Picture a small antibody domain, a nanobody of 121 residues, sitting on a bacterial protein. Our target is a LysR-family transcriptional regulator from Treponema phagedenis, and the sequence may be just one domain of it. Here are the two chains, each numbered straight along its own sequence.

The target: MKNKFNHYIKITLVNENKFFGPGVYDLLTLIKKEGAIKTAAQKMGLSYSKALKMIGNMEKELGSKIVDRKSGGITGGESTLTEYAEQFLENYKKFEEEVKSYSEKIFNKYF

The starting binder: QVQLVESGGGSVQAGGSLRLSCAASGVTSSINSMGWFRQAPGKQREFVAAISIRNGNTYYADSVKGRFTITRDNAKNTMYLQMDSLKPEDTAVYYCNATARVSPGDIGDYWGQGTQVTVSS

Predicted starting complex, target first:
Amino acid sequence: MKNKFNHYIKITLVNENKFFGPGVYDLLTLIKKEGAIKTAAQKMGLSYSKALKMIGNMEKELGSKIVDRKSGGITGGESTLTEYAEQFLENYKKFEEEVKSYSEKIFNKYF
Amino acid sequence: QVQLVESGGGSVQAGGSLRLSCAASGVTSSINSMGWFRQAPGKQREFVAAISIRNGNTYYADSVKGRFTITRDNAKNTMYLQMDSLKPEDTAVYYCNATARVSPGDIGDYWGQGTQVTVSS
């Protein structure tokens, strides 16, 4: 890095309310890897109820299912991302990468 | 990327105490949360406790609430698990876990080697 400091950008998506950003992205990514909301929440240091609220808020703001929860009987449920959710994650990742790439160019122009 | 080293395991009688440590090294600035899982012989690995790095919130499994305390020393990149009022049921290998954002939109999952805790009656 050429300067003593750099910059940082967080991208939060909003409809009526904020519903998606790096935190929700990480939660959904971990749900995909773990197959369970509870385990993903534990690994993020979130309560299960907080994780459900984050998912529910996203579903409400988008009007689409994000996580398919299958009853796992006594051992708890299995959770998978919907196809809509997987595409949403991919699009957000691309959006974030392009914004941050451009932001780096502009940062270097002025600093 | 992130390396985790546990220490502090051992044997203790029921009612005793132990303190586990987990030192993180590597790209530690990318760590979002740290926690402990445990696995007793013949059982599935289960959650014990976690701490969020960003806001310091702590979370515990019901079986350890009130007996175990998770803390973190930011300066040393070290997480601790204080285990009080130990029971034979707490006997397990304890694993340190960290989640870290290694690049935009990517979150990784890292584990230590495990440390044995044995609680005798």
């Amino acid at each position: 890095m050429k300067n003593k400091f750099n910059h940082y950008i967080k991208i939060t998506l909003v409809n009526e309310n904020k519903f998606f950003g790096p935190g929700v992205y990480d939660l959904l990514t971990l749900i995909k890897k773990e197959g369970a909301i509870k385990t993903a929440a534990q690994k993020m240091g979130l309560s299960y109820s907080k994780a459900l609220k984050m998912i529910g808020n996203m579903e409400k703001e988008l009007g689409s299912k994000i996580v398919d929860r299958k009853s796992g009987g006594i051992t708890g449920g299995e959770s998978t991302l919907t196809e809509y959710a997987e595409q949403f994650l991919e699009n957000y990742k691309k959006f974030e990468e392009e914004v941050k790439s451009y932001s780096e160019k502009i940062f270097n122009k002025y600093f | 990327q992130v390396q985790l080293v546990e220490s502090g395991g051992g044997s203790v009688q029921a009612g005793g105490s132990l303190r586990l440590s987990c030192a993180a090294s590597g790209v530690t600035s990318s760590i979002n949360s740290m926690g402990w899982f445990r696995q007793a012989p013949g059982k599935q690995r289960e959650f014990v406790a976690a701490i969020s790095i960003r806001n310091g919130n702590t979370y515990y499994a019901d079986s350890v609430k009130g007996r175990f305390t998770i803390t973190r020393d930011n300066a040393k990149n070290t997480m601790y698990l204080q285990m009080d009022s130990l029971k034979p049921e707490d006997t397990a290998v304890y694993y340190c876990n960290a989640t870290a954002r290694v690049s935009p939109g990517d979150i990784g999952d890292y584990w230590g080697q495990g440390t044995q805790v044995t609680v005798s009656s």

How does the starting design sit? Its first binding loop, CDR1, places S33 against the target's K43 and M44, with a hydrogen bond to the backbone of K43. In CDR2, Y59 covers target residues G45, L46 and S47 and hydrogen-bonds to the backbone of G45. The long CDR3 does much of the rest. T99 meets K43, R101 forms a salt bridge with D26, I107 packs against D26, T29 and L30, and D109 pairs with K43. The framework residues F37, F47 and W111 rest on Q42 and K43.

Everything said here about structure and binding comes from computed prediction, not from the bench. We take one candidate at a time and compare it with the baseline, which is the best design so far. A candidate predicted to bind better becomes the new baseline; otherwise the baseline stays.

What verdict would you give Y to R at position 59 in CDR2, together with G to S at position 105 in CDR3? Unfavourable; predicted binding goes down. In the baseline, Y59 lies over G45, L46 and S47, while the backbone of G105 hydrogen-bonds to Y25 and E96. The model finds no reliable placement for the candidate, so its new contacts can't be read. Perhaps arginine, charged and without an aromatic ring, is a poor stand-in for tyrosine, but the two substitutions aren't separated.

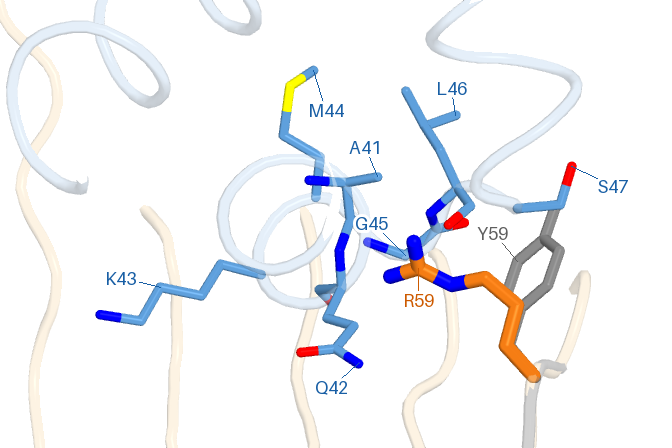
Y59R, with the old side chain gray, the new one orange and the target's residues blue, among them G45, L46 and S47. Throughout, dashed lines are the polar contacts of just the one model drawn; the description keeps to bonds found in a majority of the models.

If the binder carried A to V at position 100 in CDR3, would its predicted binding get stronger? No, it would be expected to weaken. A100 makes no steady contact with the target, and the valine version gives no dependable pose. The contacts therefore don't explain the loss.

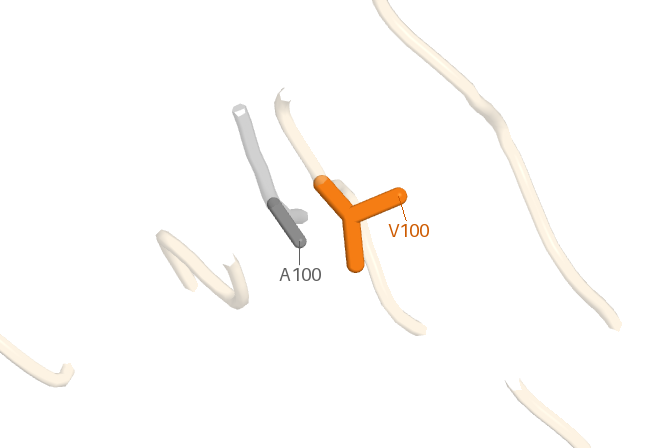
A100V in CDR3, where no target residue is close enough to be drawn.

Do T to F at position 99 and R to I at position 101, both in CDR3, make the predicted association less stable? Yes, it is modelled as less stable. T99 had packed on K43 and hydrogen-bonded to its backbone; R101 had held D26 in a salt bridge and hydrogen-bonded to the backbone of P22. Isoleucine can't form that salt bridge, which may contribute. With no trustworthy pose, though, we can't divide the blame between the two.

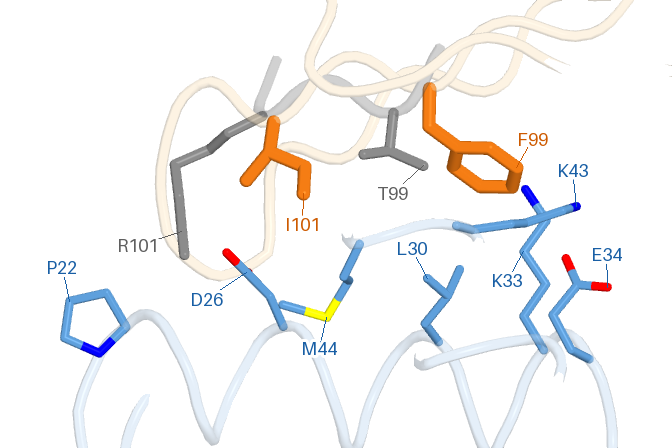
T99F and R101I, near target residues P22, D26, L30, K43 and M44.

What about S to D at position 33 in CDR1, with I to R at position 107 in CDR3? Unfavourable; binding is predicted to fall. S33 hydrogen-bonds to the backbone of K43 and touches M44. I107 packs on D26, T29 and L30, and its own backbone hydrogen-bonds to K33. A charged arginine probably suits the greasy part of that site less well than isoleucine. The candidate's pose is too uncertain to show which substitution matters more.

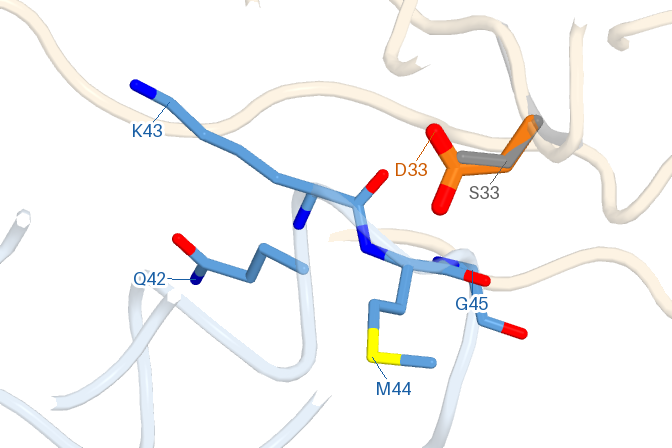
S33D laid onto the earlier design's pose, near target residues Q42, K43, M44 and G45.

Now take T to L at position 99, alone. Would the binder's predicted hold on the target get stronger? Yes, it would, and this becomes the baseline. The hydrogen bond to K43's backbone goes, but L99 now packs on L30, K43 and M44. The likely reason is that leucine offers more greasy surface to L30 and M44. The gain comes despite the loss of the G105 contact with E96 and the I107 contact with T29.

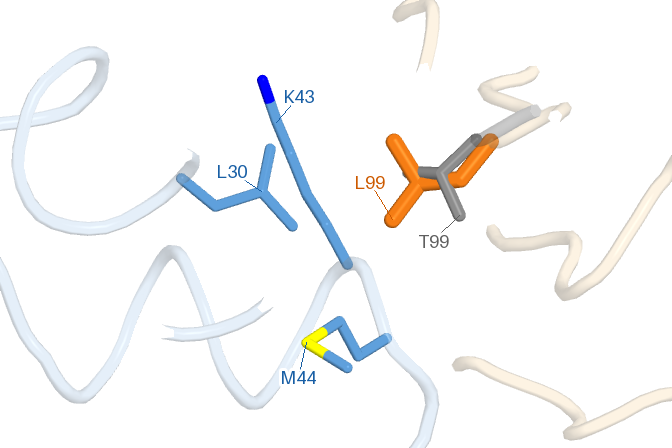
T99L, beside target residues L30, K43 and M44.

Next, R to I at position 101 and P to L at position 104, both in CDR3. Do they make the association less stable? No, it is predicted to be much more stable, and the pair is carried forward. I101 gives up the salt bridge with D26 but still packs on that residue. P104 had touched nothing steadily; L104 lies among P22, Y25, Y92, K93 and E96. That new greasy contact is a plausible source of the gain, though the pair is never split. It also outlasts a lost salt bridge between the binder's D106 and the target's K93.

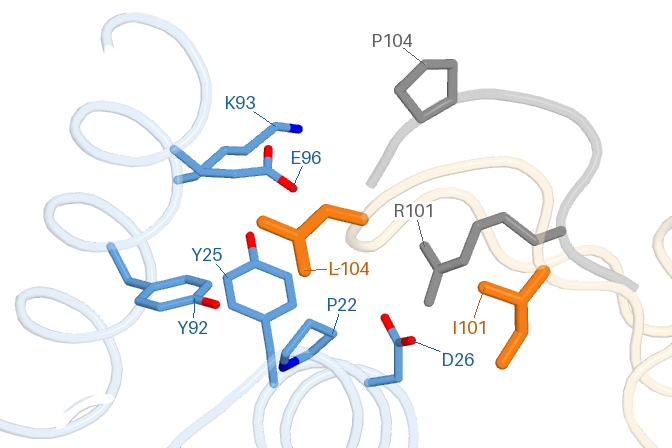
R101I and P104L, near target residues P22, Y25, D26, Y92, K93 and E96.

What verdict for G to S at position 105 with I to M at position 107? Unfavourable; predicted binding drops sharply. The whole pose shifts. S105 loses the backbone hydrogen bond to D26, and M107 trades D26, T29 and L30 for K33. Elsewhere, Y59 loses its hydrogen bond, and L99 and L104 each lose a contact. Serine's extra bulk over glycine may disturb the loop, but methionine could equally be responsible.

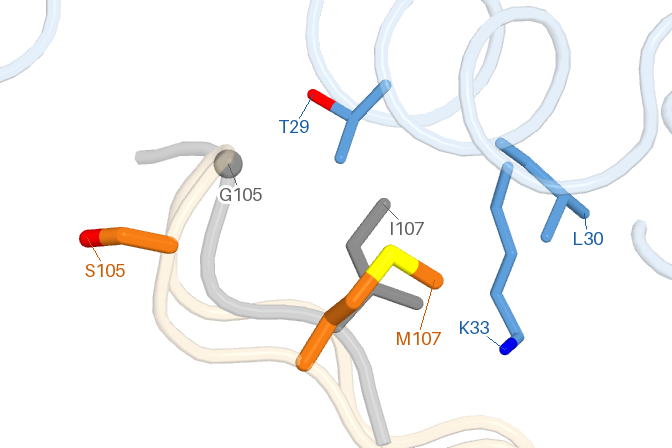
G105S and I107M, near target residues T29, L30 and K33.

Suppose the binder carried A to V at position 100 and V to R at position 102, both in CDR3. Would its binding be expected to get stronger? Yes, it would, and both are kept. Yet neither position steadily touches the target, before or after. The contacts offer no explanation. Recall that valine at 100, tried alone on the starting design, was predicted to weaken binding; here both the partner and the background differ.

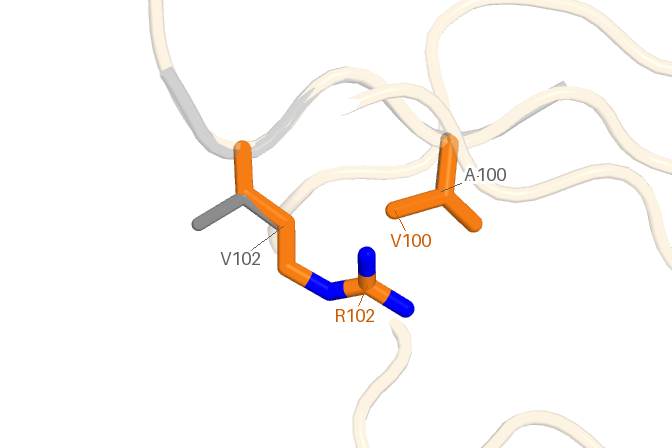
A100V and V102R in CDR3, with no target residue close enough to be drawn.

Does pairing Y to L at position 59 with L to N at position 104 make the association less stable? Yes, the prediction is for less stability. L59 still packs on G45, L46 and S47, and adds Q42, but can't keep tyrosine's side-chain hydrogen bond. N104 keeps only a faint touch on K93, where leucine had met five residues. Asparagine is smaller and more polar, so it probably fills that pocket poorly. The pair also loses the hydrogen bonds of N32 and G105, so the blame stays shared.

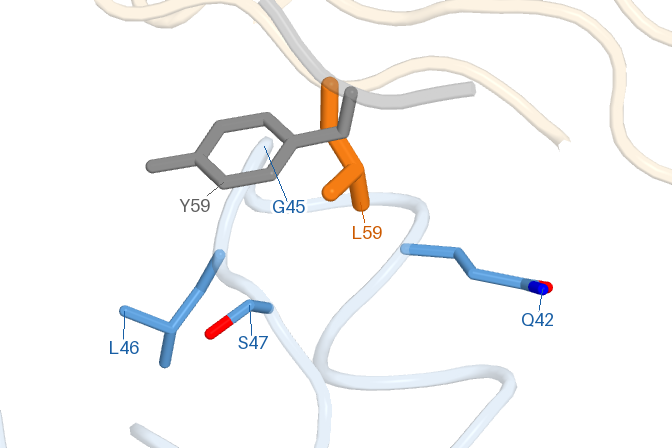
Y59L, beside target residues Q42, G45, L46 and S47.

How would you judge I to L at position 53 in CDR2, with L to M at position 104 in CDR3? Favourable; predicted binding goes up, and this is the new baseline. M104 packs on the same five residues as leucine did. L53 touches nothing steadily, but its neighbour R54 now hydrogen-bonds to the backbones of M44 and G45. Those bonds may account for the gain, though we can't say which substitution brings them.

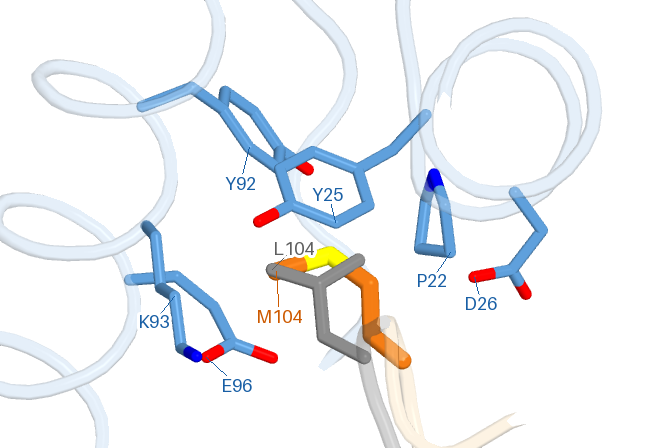
L104M, among target residues P22, Y25, Y92, K93 and E96.

Would L to I at position 99 and D to E at position 109, together, strengthen predicted binding? No, it would stay about the same, so the baseline stays too. I99 keeps K43 but drops L30 and M44. E109 keeps its salt bridge with K43 and adds one with K33, perhaps because glutamate is longer. The gains and losses may roughly cancel.

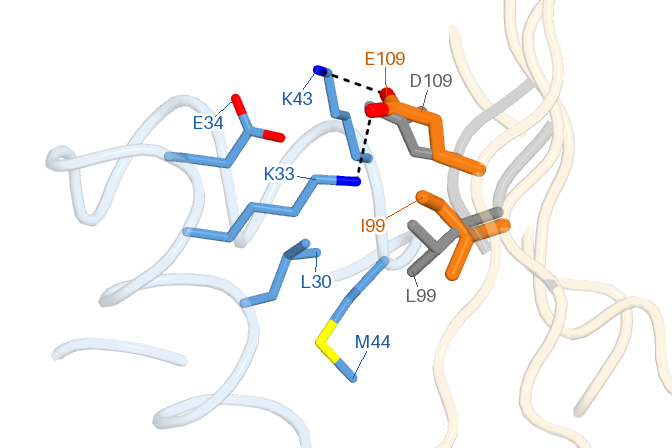
L99I and D109E, near target residues L30, K33, E34, K43 and M44.

Do R to Y at position 54 and L to E at position 99 make the association less stable? Yes, much less stable, by prediction. R54 had hydrogen-bonded to the backbones of M44 and G45, and L99 had packed on L30, K43 and M44. Glutamate's charge is probably unwelcome beside L30 and M44. No clear pose emerges, so the two effects remain tangled.

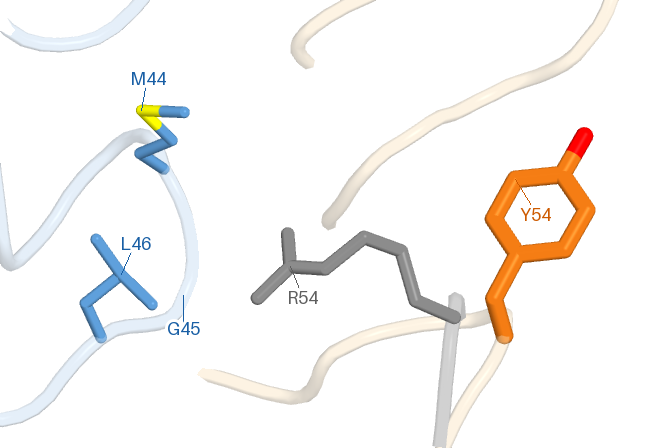
R54Y laid onto the earlier design's pose, near target residues M44, G45 and L46.

And S to D at position 52 in CDR2, with D to E at position 109? Unfavourable; binding is predicted to go down. D52 gains a firmer contact with G45, and E109 bridges both K33 and K43. But R54 loses both its hydrogen bonds to the target's backbone. An acidic neighbour may draw the arginine away, which is only an inference.

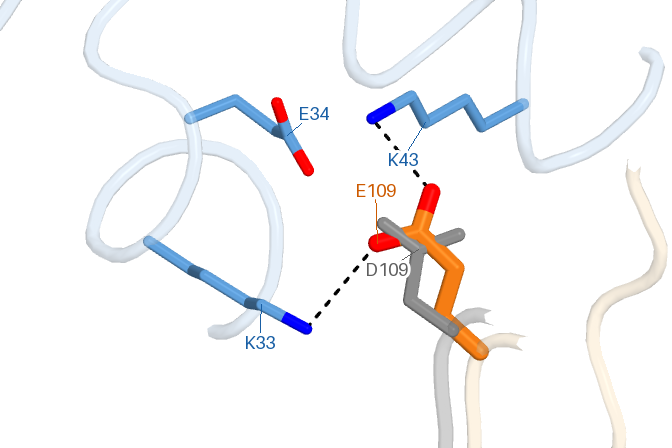
D109E, near target residues K33, E34 and K43.

If I to L at position 107 joined D to E at position 109, would predicted binding get stronger? No, it would weaken considerably. L107 keeps D26 but loses T29, while E109 holds on to K43. R54 turns to a salt bridge with D26 and gives up its bonds to M44 and G45, and Y59 loses its bond to G45. Leucine's different branching may fit less well here, but the pair doesn't isolate it.

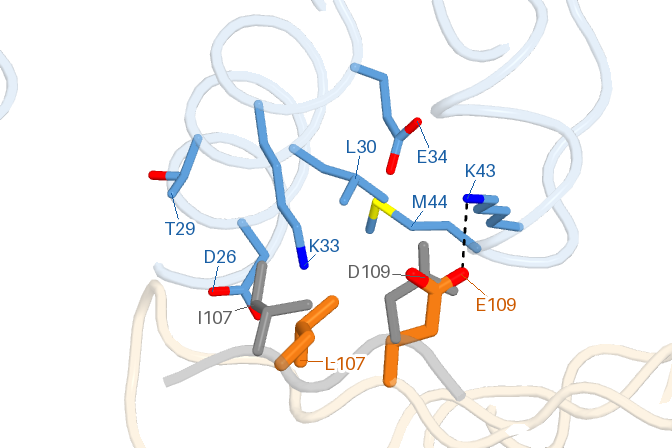
I107L and D109E, near target residues D26, T29, K33 and K43.

Does N to K at position 32 in CDR1, on its own, make the association less stable? Yes, it is predicted to be less stable. N32 had hydrogen-bonded to the backbone of M44; K32 makes no steady contact, and R54's two hydrogen bonds go as well. Lysine's longer, charged chain seems a poor replacement for asparagine's compact polar one.

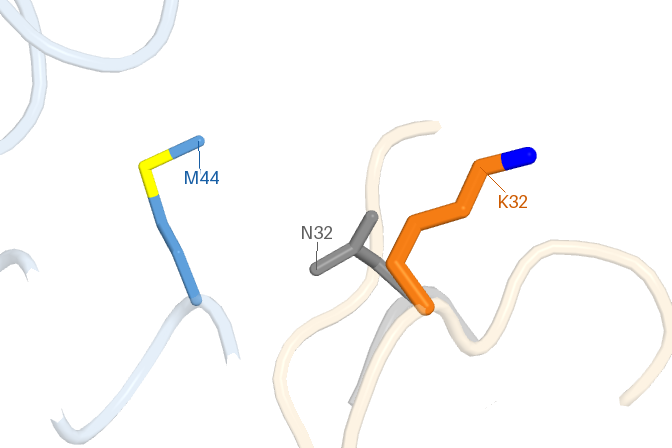
N32K, beside target residue M44.

What verdict would you give R to T at position 54 with M to P at position 104? Unfavourable; predicted binding falls a long way. T54 makes no steady contact, probably because it is too short to replace arginine. P104 still meets P22, Y25 and E96, and its backbone hydrogen-bonds to K93, but the packing on Y92 is gone. Both changes could contribute.

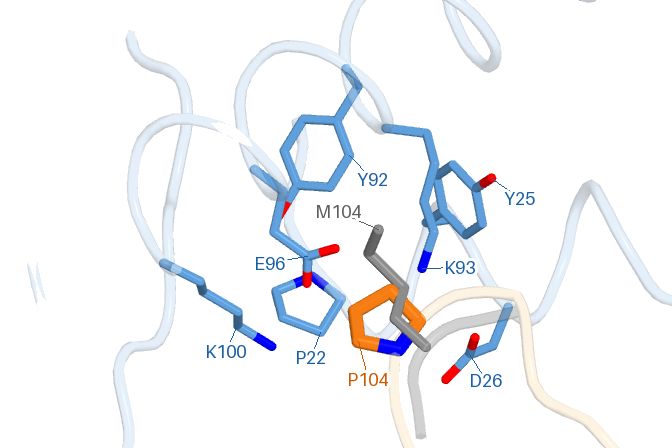
M104P, near target residues P22, Y25, Y92, K93 and E96.

Would L to F at position 99, with M to P at position 104, give stronger predicted binding? No, much weaker. The baseline packs L99 on L30, K43 and M44, and M104 on its five residues. The candidate settles into no convincing pose. Phenylalanine's bulky ring may not fit where leucine does, but proline changes at the same time.

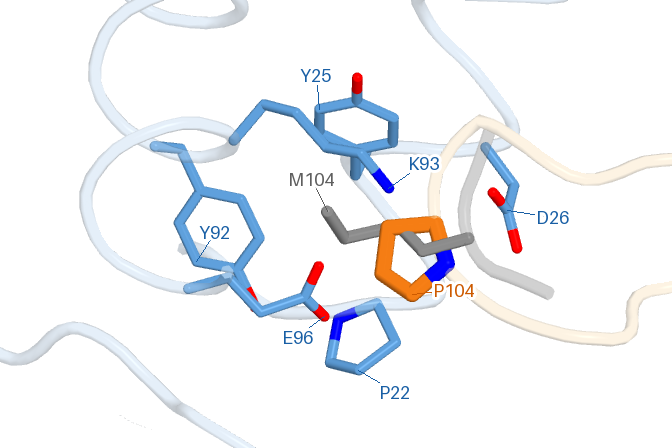
M104P, near target residues P22, Y25, D26, Y92, K93 and E96.

Do S to Q at position 33 and S to H at position 103 in CDR3 make the association less stable? Yes, far less stable, the model predicts. S33 had hydrogen-bonded to K43's backbone and packed on M44, while S103 only grazed D26. Glutamine is larger and may crowd the spot serine occupies. Again the pose is unclear, and neither substitution is isolated.

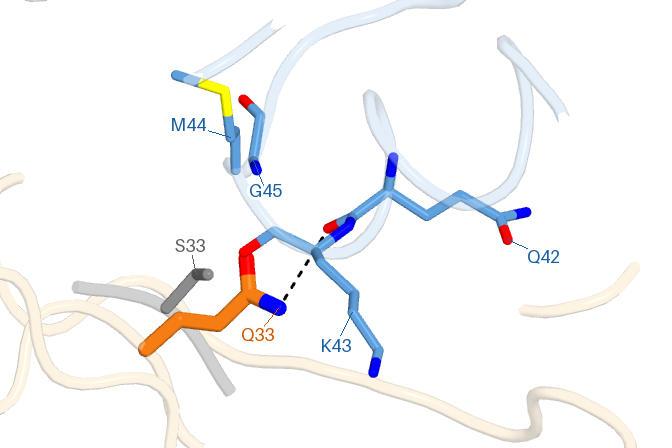
S33Q, near target residues Q42, K43, M44 and G45.

So the best design overall is the baseline we now hold. It differs from the start by I53L, T99L, A100V, R101I, V102R and P104M, and is predicted to bind far better.

The final binder: QVQLVESGGGSVQAGGSLRLSCAASGVTSSINSMGWFRQAPGKQREFVAAISLRNGNTYYADSVKGRFTITRDNAKNTMYLQMDSLKPEDTAVYYCNALVIRSMGDIGDYWGQGTQVTVSS

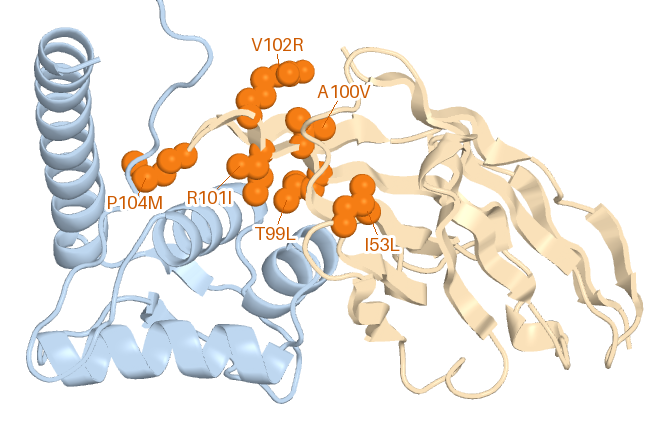
The whole final complex, with the target pale blue, the binder pale orange and the side chains that differ from the start shown as orange spheres.

What, then, does this target want from a binder? The predictions favor a greasy, mid-sized side chain at 99, against L30, K43 and M44. Leucine helps on its own, isoleucine holds level in a pair, and phenylalanine and glutamate appear only in losing pairs. At 104 they favor leucine or methionine, set among P22, Y25, Y92, K93 and E96; asparagine and proline fare worse, always in company. At 101, isoleucine is accepted alongside leucine at 104, even without the salt bridge to D26.

Around K43, M44 and G45, compact polar groups look valuable: N32, where lysine alone does harm, and S33. Y59 and R54 also reach the backbone there, and every pair that replaces either one loses. Keep isoleucine at 107 and glycine at 105, though neither was tested alone. At 109 an acid pairs with K43, and glutamate is tolerated in at least one pair.

What should we avoid? The predictions warn against putting charge into the greasy contacts, and against trading away the hydrogen bonds to the target's backbone around M44 and G45. Stay modest, too, about 53, 100 and 102: their substitutions arrive in winning pairs, yet touch nothing steadily, and the contacts don't tell us why.